# Editing a minibinder against a Parvimonas haloacid dehalogenase-like hydrolase

The target, a Parvimonas haloacid dehalogenase-like hydrolase or possibly one domain of it: MKAVLFDMDGVIIDSEMFYMKGTYDWISKRGFKGKLEDTFRLIGTNMEGTYNLLYEMLNKKYSISEIDEENRKYFLENPIDYKAILNPYVKEILIFLKEHKIKTAVCSSSPKKTIEKALKDCEILEYFDFIVSSDEVKKANQIQMSI

The starting 94-residue minibinder: MRRRRRRRFRKLTIKFPKDEDSEGAIFDALLRLMEELRKINRLDPEEPLLKLTIRDDDDYEIIIRATKKNLEKLKPFLEFFEENGAIVSEEDLE

The two are predicted to dock like this:
């Protein structure tokens, strides 16, 4: 039995670059004088680490609470456009796998409804047999999964 | 206003002769190719997009249309598959 597991964030969509560009956009309007590449230090950090780094990057001008508020407001007002960040040729590869009856799954730390919306917006939801969400990750830690 | 050609497109064909092992080889190649194309697109998004075609005729074929620059970035990927029995050919599209 053959199955392919795709990581949504990075392999299917370039969500990391979307968030780094957005972060750079709003901090630049708040006095940050560095480059986009300076935000790459945020990749892989948790929320506390991210906000501590932003605090330093903004020369301690804003409290952590103000940074949290600005960040949440920015991405609420500038929601991700999943179709615009779809990596190239993903659909062609998924079509080929489907035609050869290879089961496919997608995983992400996002909630299942978020994953489904992203895949629907990209017009590729139909190619996945399984979705492994953050909800499923917690359940899977209690039950072993085999692909 | 006149038509301009900044870069020449080339056609790369990777053939996987059909046998008992070829189905696994093409699927592995497609997964590896997806990752390599993502890296290329992230680093140089203004380069002309790659056109990818996958055929299942007498052989399995992956056909990539790209600039010479982008095909050079795929060279380690191609060498791996040639060492494992894939047949690689390249030609100008014009």

The target site includes a hydrophobic surface formed by strand residues V4 and F6, helical residues Y89, V90, I93, F96 and L97, and loop residues V11 and I102. Its polar residues include K2, D14, E16, N87, E92 and H100.

Every structure and outcome here is a model's prediction, untested by experiment. Each round edits the binder and compares the result with the template, the best design so far. The first template is the starting sequence, which cannot be placed reliably on the target.

## Round 1: L30M, L37K, R38K and I54V

Three edits fall in the binder's first helix, and I54V in its second strand. None of the old residues has known contacts. The predicted result is a loss of binding relative to the template. The variant's position is also uncertain, so no single edit can be blamed.

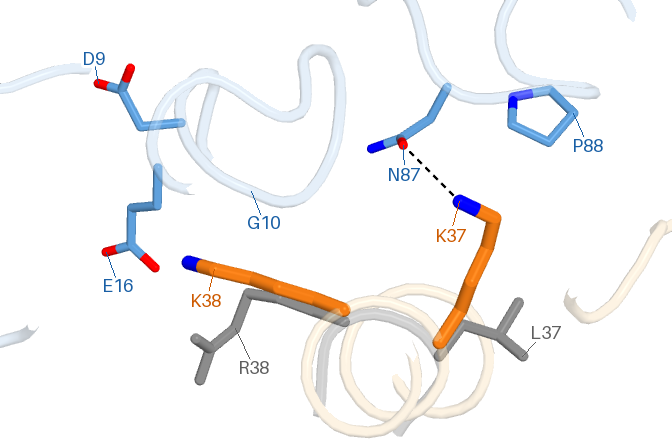
R38K and L37K near target G10, E16 and N87, with the old binder laid onto the new pose, old side chains gray, new ones orange and target residues blue. Only one of the repeated predictions is pictured each time, with dashes for its possible hydrogen bonds; a bond that most other predictions lack is treated as absent in the text.

## Round 2: L31M

L31, in the still unplaced first helix, becomes a more flexible methionine. The predicted consequence is roughly preserved binding. M31 does settle against target V4 and F6, a natural match for a nonpolar side chain, but the template stays as it is.

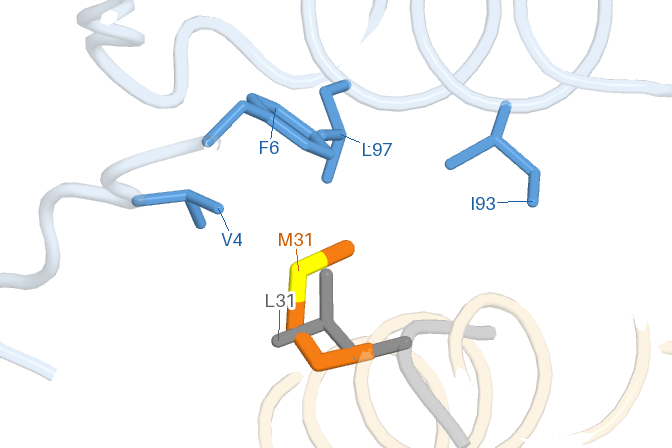
L31M with target V4, F6, I93 and L97.

## Round 3: R38M, D44M and K51Q

These edits remove charges from the first helix, a loop and the second strand, at positions with no known partners. With all three, the target is expected to be held about as tightly as before. No dependable binding mode emerges, and the set is dropped.

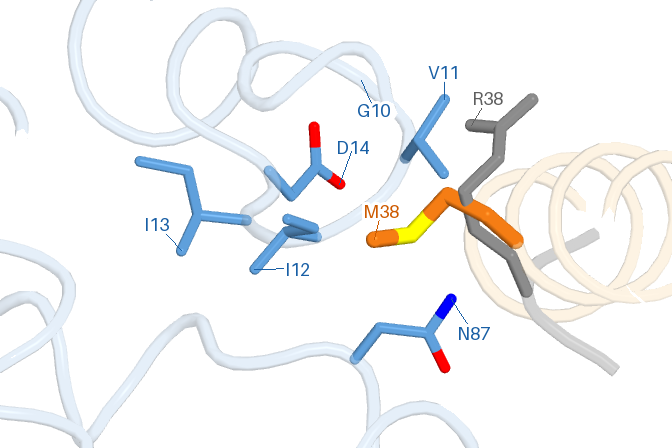
R38M with target G10, V11, I12, I13, D14 and N87.

## Round 4: R38M

Now helix residue R38, with no established contacts, changes alone. The edit improves predicted binding, and the variant becomes the template.

The binder takes a defined position, with M38 against target G10, V11, I13, D14 and N87. A slim, uncharged side chain probably fits this loop at less cost than arginine, which must shed water to be buried. The companion edits in round 3 apparently mask the benefit.

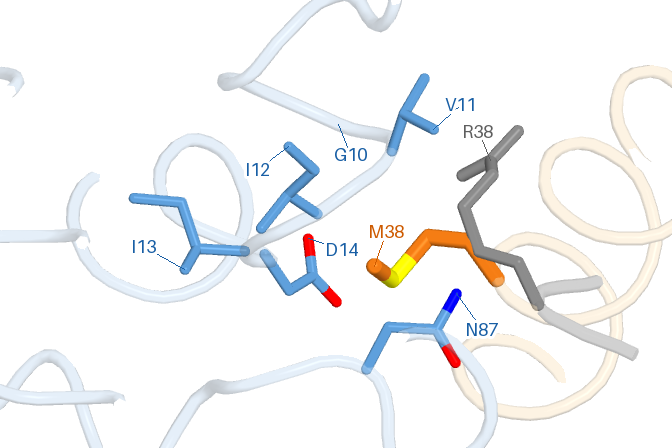
R38M beside target G10, V11, I12, I13, D14 and N87.

## Round 5: D56V

D56, on the second strand, hydrogen-bonds to target H100 and rests against it. Following D56V, computed binding is reduced and the pose becomes uncertain. Valine's side chain cannot form that hydrogen bond, which is the likely cost. D56 stays.

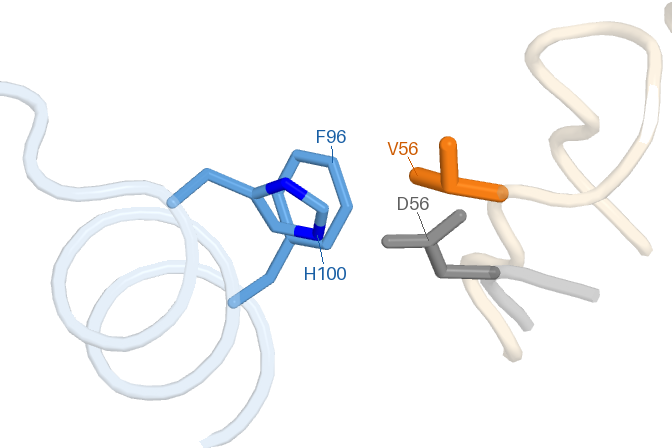
D56V with target F96 and H100.

## Round 6: L50V

Loop residue L50 touches target Y89 and hydrogen-bonds to it through the backbone. With L50V, the modelled association seems to deteriorate, so leucine is kept.

V50 retains both interactions. Elsewhere, binder L31 gains contact with target V4, while binder I26 and I54 lose their packing on target F96 and E92, respectively. The shorter, branched side chain may shift how the binder sits.

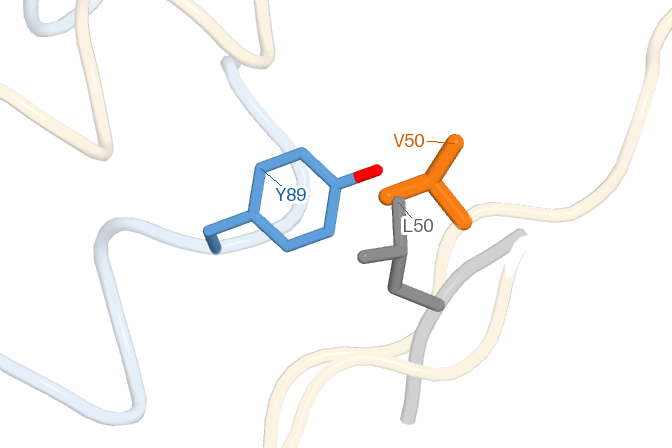
L50V with target Y89.

## Round 7: D28A, L37N and R42E

In the first helix, D28 has no lasting contact and L37 lies against target Y89. R42 forms salt bridges with target D14 and E16 and packs against D14 and M17.

The result is a large predicted loss relative to the template, with no reliable pose. Glutamate would face two like charges, and asparagine is a poor substitute for leucine's nonpolar surface. Either could contribute.

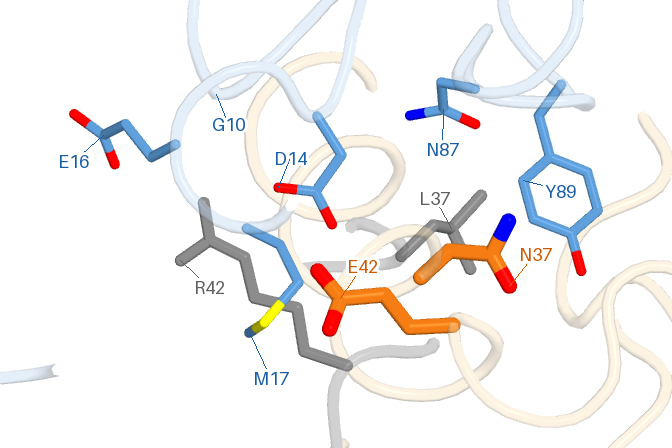
R42E and L37N, laid onto the earlier design's pose, with target D14, E16, M17 and Y89.

## Round 8: R42Q

This edit alone replaces the arginine paired with target D14 and E16 by a neutral, polar residue. The predicted consequence is greatly weakened binding, and the pose is lost. Glutamine can donate hydrogen bonds, but it seems to lack the charge or reach this acidic pair needs.

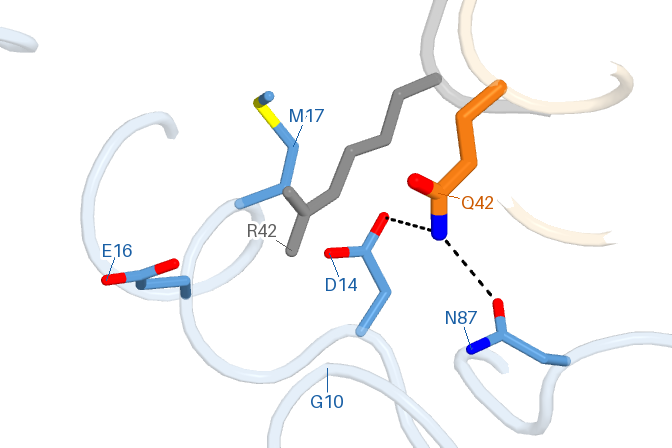
R42Q with target D14, E16 and M17.

## Round 9: R42A

Alanine removes nearly all of the side chain that reaches target D14, E16 and M17. With it, the target is expected to be held far more weakly, and the binder again cannot be placed. Alanine suits helices and is unlikely to clash, so the loss points to arginine's own interactions. R42 stays.

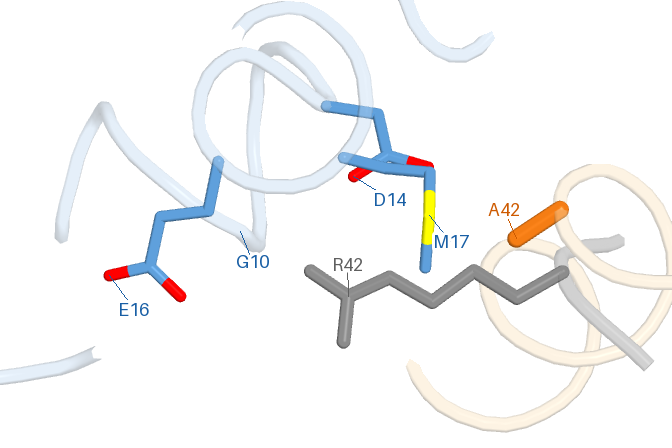
R42A with target G10, D14, E16 and M17.

## Round 10: E23Y, G24Q, F27Y and M38H

All four positions lie in the first helix. E23 grazes target H100, G24 has no regular partner, F27 packs against target F96, L97 and I102, and M38 sits on the target loop around V11.

The set severely impairs predicted binding and leaves the pose unresolved. F27Y and M38H both bring polar groups into packed positions, a plausible cause, though the four effects cannot be separated.

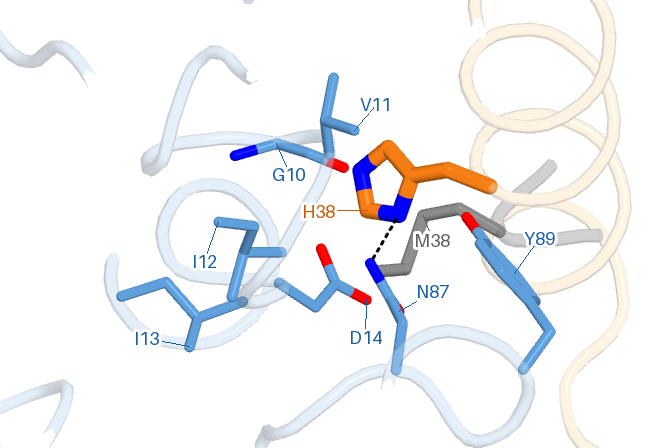
M38H with target G10, V11, I13, D14 and N87.

## Round 11: G24D, M34L, E35V and F77Y

In the first helix, M34 touches target F6, V11, V90 and I93, and E35 touches V11. Neither G24 nor F77, in the second helix, has a steady target contact. Following these edits, predicted binding is enhanced, and all four enter the template.

D24 forms a salt bridge with target K2. L34 packs against target Y89, V90 and I93, and its backbone hydrogen-bonds to N87. V35 keeps the contact with target V11, now without a charge, while Y77 makes no steady contact. Binder M38 loses its packing on target I13, and binder D56 its packing on H100. The new charge pair and the nonpolar matches could all help, but none is isolated here.

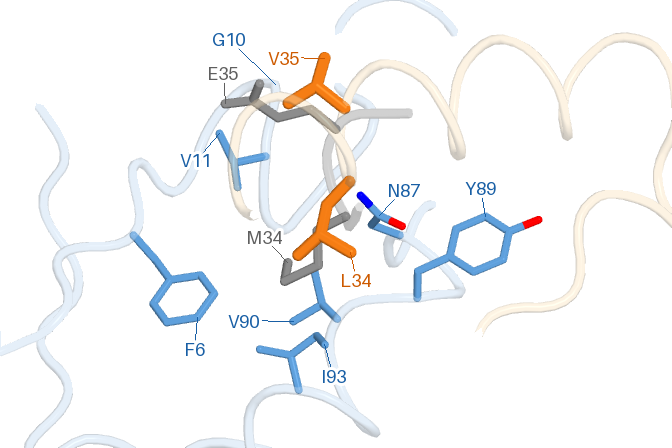
M34L and E35V with target F6, V11, N87, Y89, V90 and I93.

## Round 12: L30M, L37M, N41L and R42V

Along the first helix, L30 touches target I93, L37 and N41 lie against target Y89, and R42 pairs with target D14 and E16. N41 also hydrogen-bonds to Y89.

With these edits, the modelled association deteriorates sharply, and no clear pose remains. Losing R42 may be enough to explain it, although leucine also forfeits N41's side-chain hydrogen bonding.

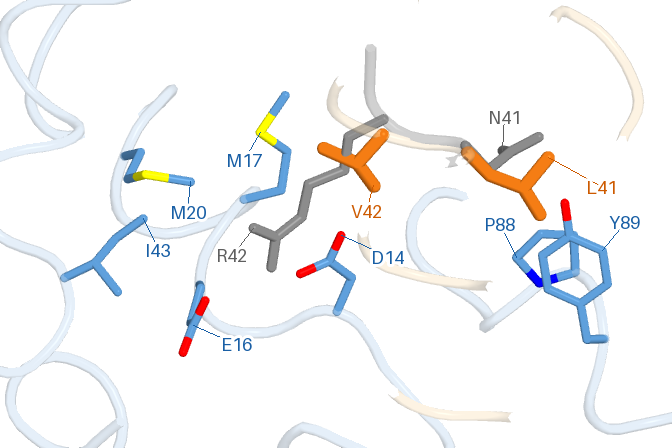
R42V and N41L, laid onto the earlier design's pose, with target D14, E16, M17 and Y89.

## Round 13: F27V, P48M and L52Q

Helix residue F27 touches target V4, F96, L97 and I102. Loop residue P48 contacts target Y89, including through a backbone hydrogen bond, and strand residue L52 covers target I93 and F96.

The result is a large predicted loss, with the binder's position uncertain. Valine may be too short, glutamine too polar, or the loop too loose without proline.

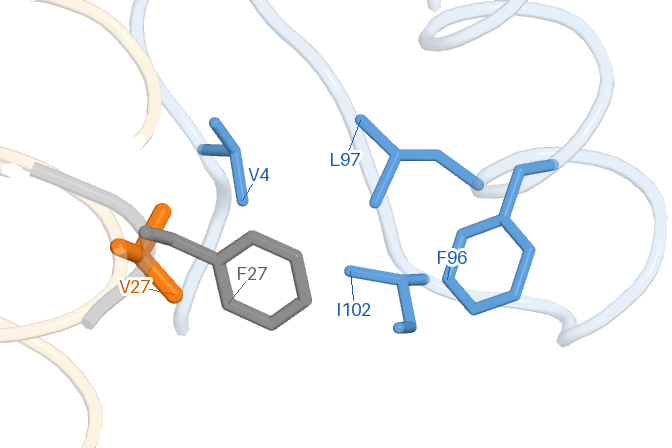
F27V, laid onto the earlier design's pose, with target V4, F96, L97 and I102.

## Round 14: E23W

E23, in the first helix, only brushes target I102. The predicted consequence of E23W is much weaker binding, with no trustworthy pose. So light a contact does not explain the drop. Tryptophan may be too bulky here, or the negative charge may matter.

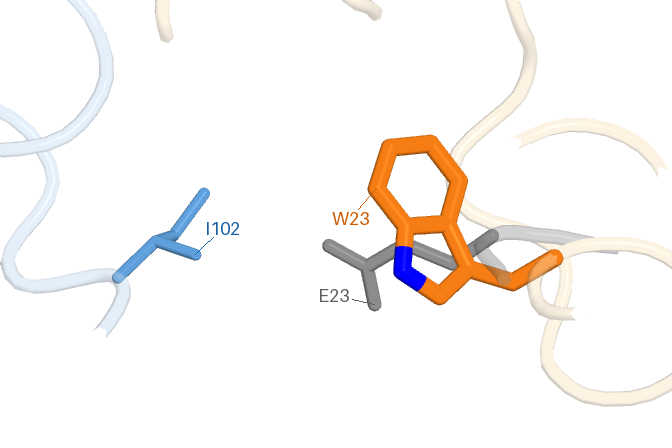
E23W, laid onto the earlier design's pose, with target I102.

## Round 15: D24A

Helix residue D24 rests against target K2 and forms a salt bridge with it. With alanine there, the target is expected to be held far more weakly, and the pose is lost. The charge pair seems important to this template, although earlier designs dock with glycine at this position. D24 is kept.

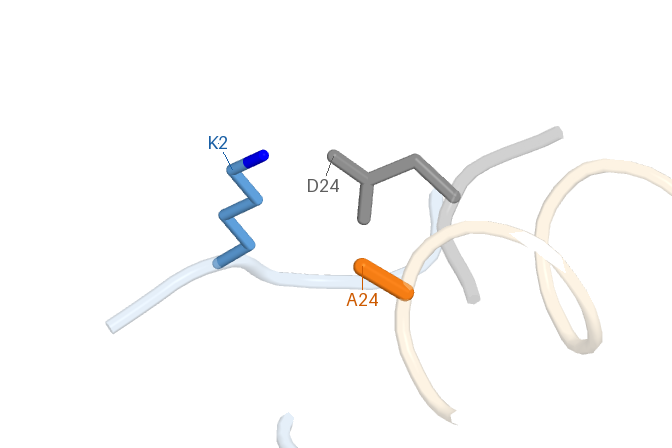
D24A with target K2.

## Round 16: L37M, R42K and I54V

These conservative edits affect L37 on target Y89, R42 at target D14 and E16, and strand residue I54 on target F96 and H100. Together they greatly impair predicted binding and leave no reliable pose.

Lysine keeps the charge but lacks arginine's broad guanidinium group, so it may struggle to bridge two carboxylates. The other two edits could also be responsible.

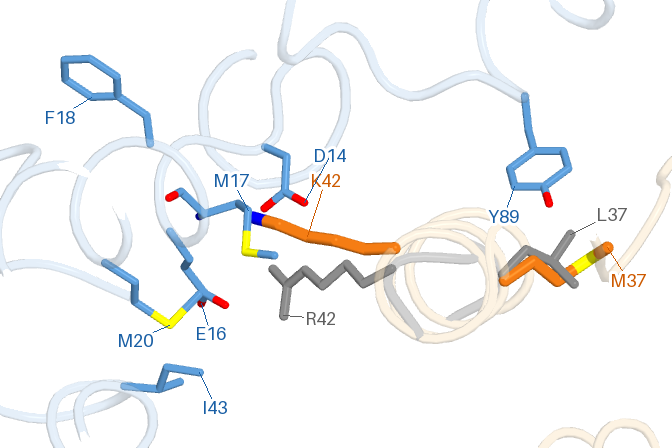
R42K and L37M, laid onto the earlier design's pose, with target D14, E16, M17 and Y89.

## Round 17: F27I

The ring of F27 touches target V4, F96, L97 and I102. Following F27I, predicted binding is enhanced, and the template takes the edit.

I27 touches only target L97 and I102, while binder E23 gains a salt bridge with target K2. A smaller hydrophobic residue may let this end of the helix settle more favorably. Valine is smaller still, but its loss in round 13 comes with other edits, so the lower size limit is unknown.

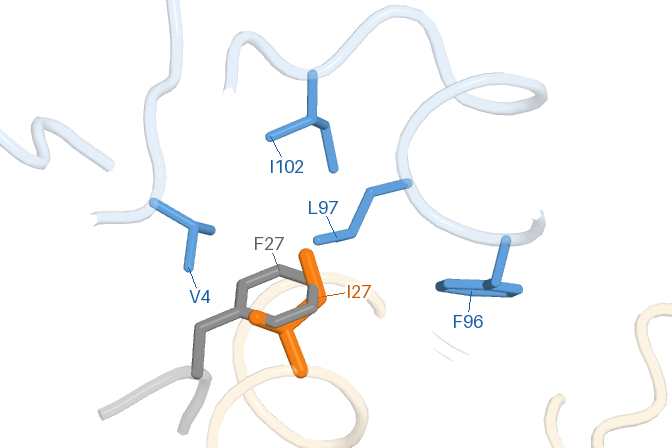
F27I with target V4, F96, L97 and I102.

## Round 18: R8G, L31M and L49P

Loop residues R8 and L49 have no steady target contacts, while helix residue L31 packs against target V4 and F6. With these edits, the modelled association seems to improve, and all three are kept.

M31 touches the same two residues, and G8 and P49 gain no partners. Binder L30 picks up target F96, while binder L50 stops packing on target Y89. These small shifts do not clearly explain the gain. Proline may stiffen its loop, and L31M alone makes little difference in round 2, though on a different template.

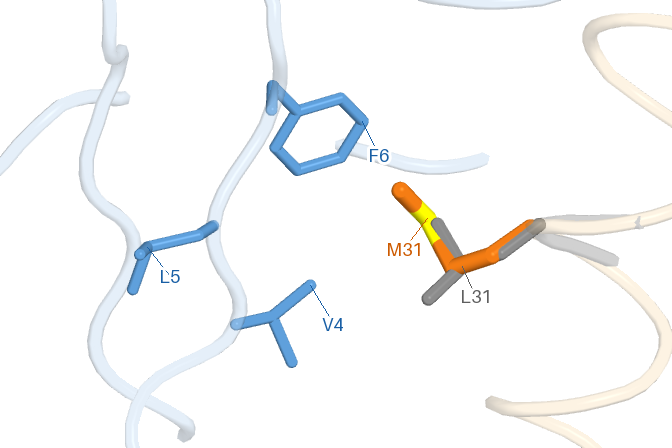
L31M with target V4, L5 and F6.

## The resulting design

The round 18 design is the best overall. It carries R8G, G24D, F27I, L31M, M34L, E35V, R38M, L49P and F77Y, has a confidently modelled interface, and is predicted to bind far better than the start.

Its sequence: MRRRRRRGFRKLTIKFPKDEDSEDAIIDALMRLLVELMKINRLDPEEPPLKLTIRDDDDYEIIIRATKKNLEKLKPYLEFFEENGAIVSEEDLE

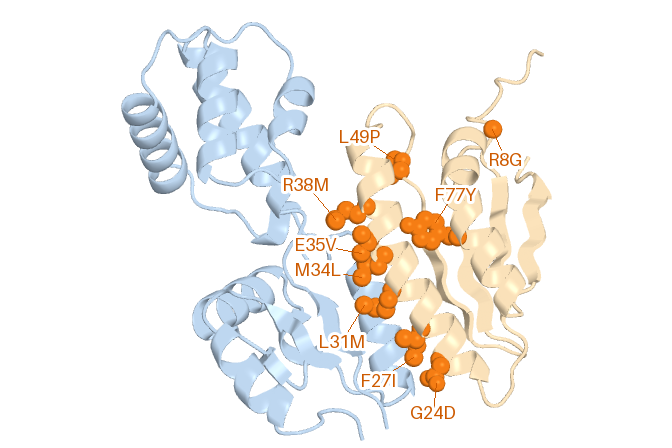
The final complex, with the target pale blue, the binder pale orange and side chains that differ from the start as orange spheres.

## What this target wants from a binder

The predictions favor a helix with a nonpolar face. Binder I26, I27, L30, M31, L34, V35 and L37 cover the target's hydrophobic surface, from F96, L97 and I102 across to V4, F6, V11 and Y89. Isoleucine is preferred to phenylalanine at binder position 27, and methionine to arginine at 38, against the target loop around G10.

They also favor complementary charges at both ends of that face: binder R42 for target D14 and E16, and binder D24 for target K2. Alongside, binder E23 and D56 hydrogen-bond to target H100, and binder N41 and the L50 backbone to target Y89. Binder L52 adds packing on target Y89, I54 on E92, I93 and F96, and Y60 on F96 and H100.

The predictions argue most strongly against replacing binder R42, since every variant lacking it fares far worse. They also disfavor removing the carboxylate at binder position 24 or 56, placing tryptophan at 23, and shortening L50 to valine.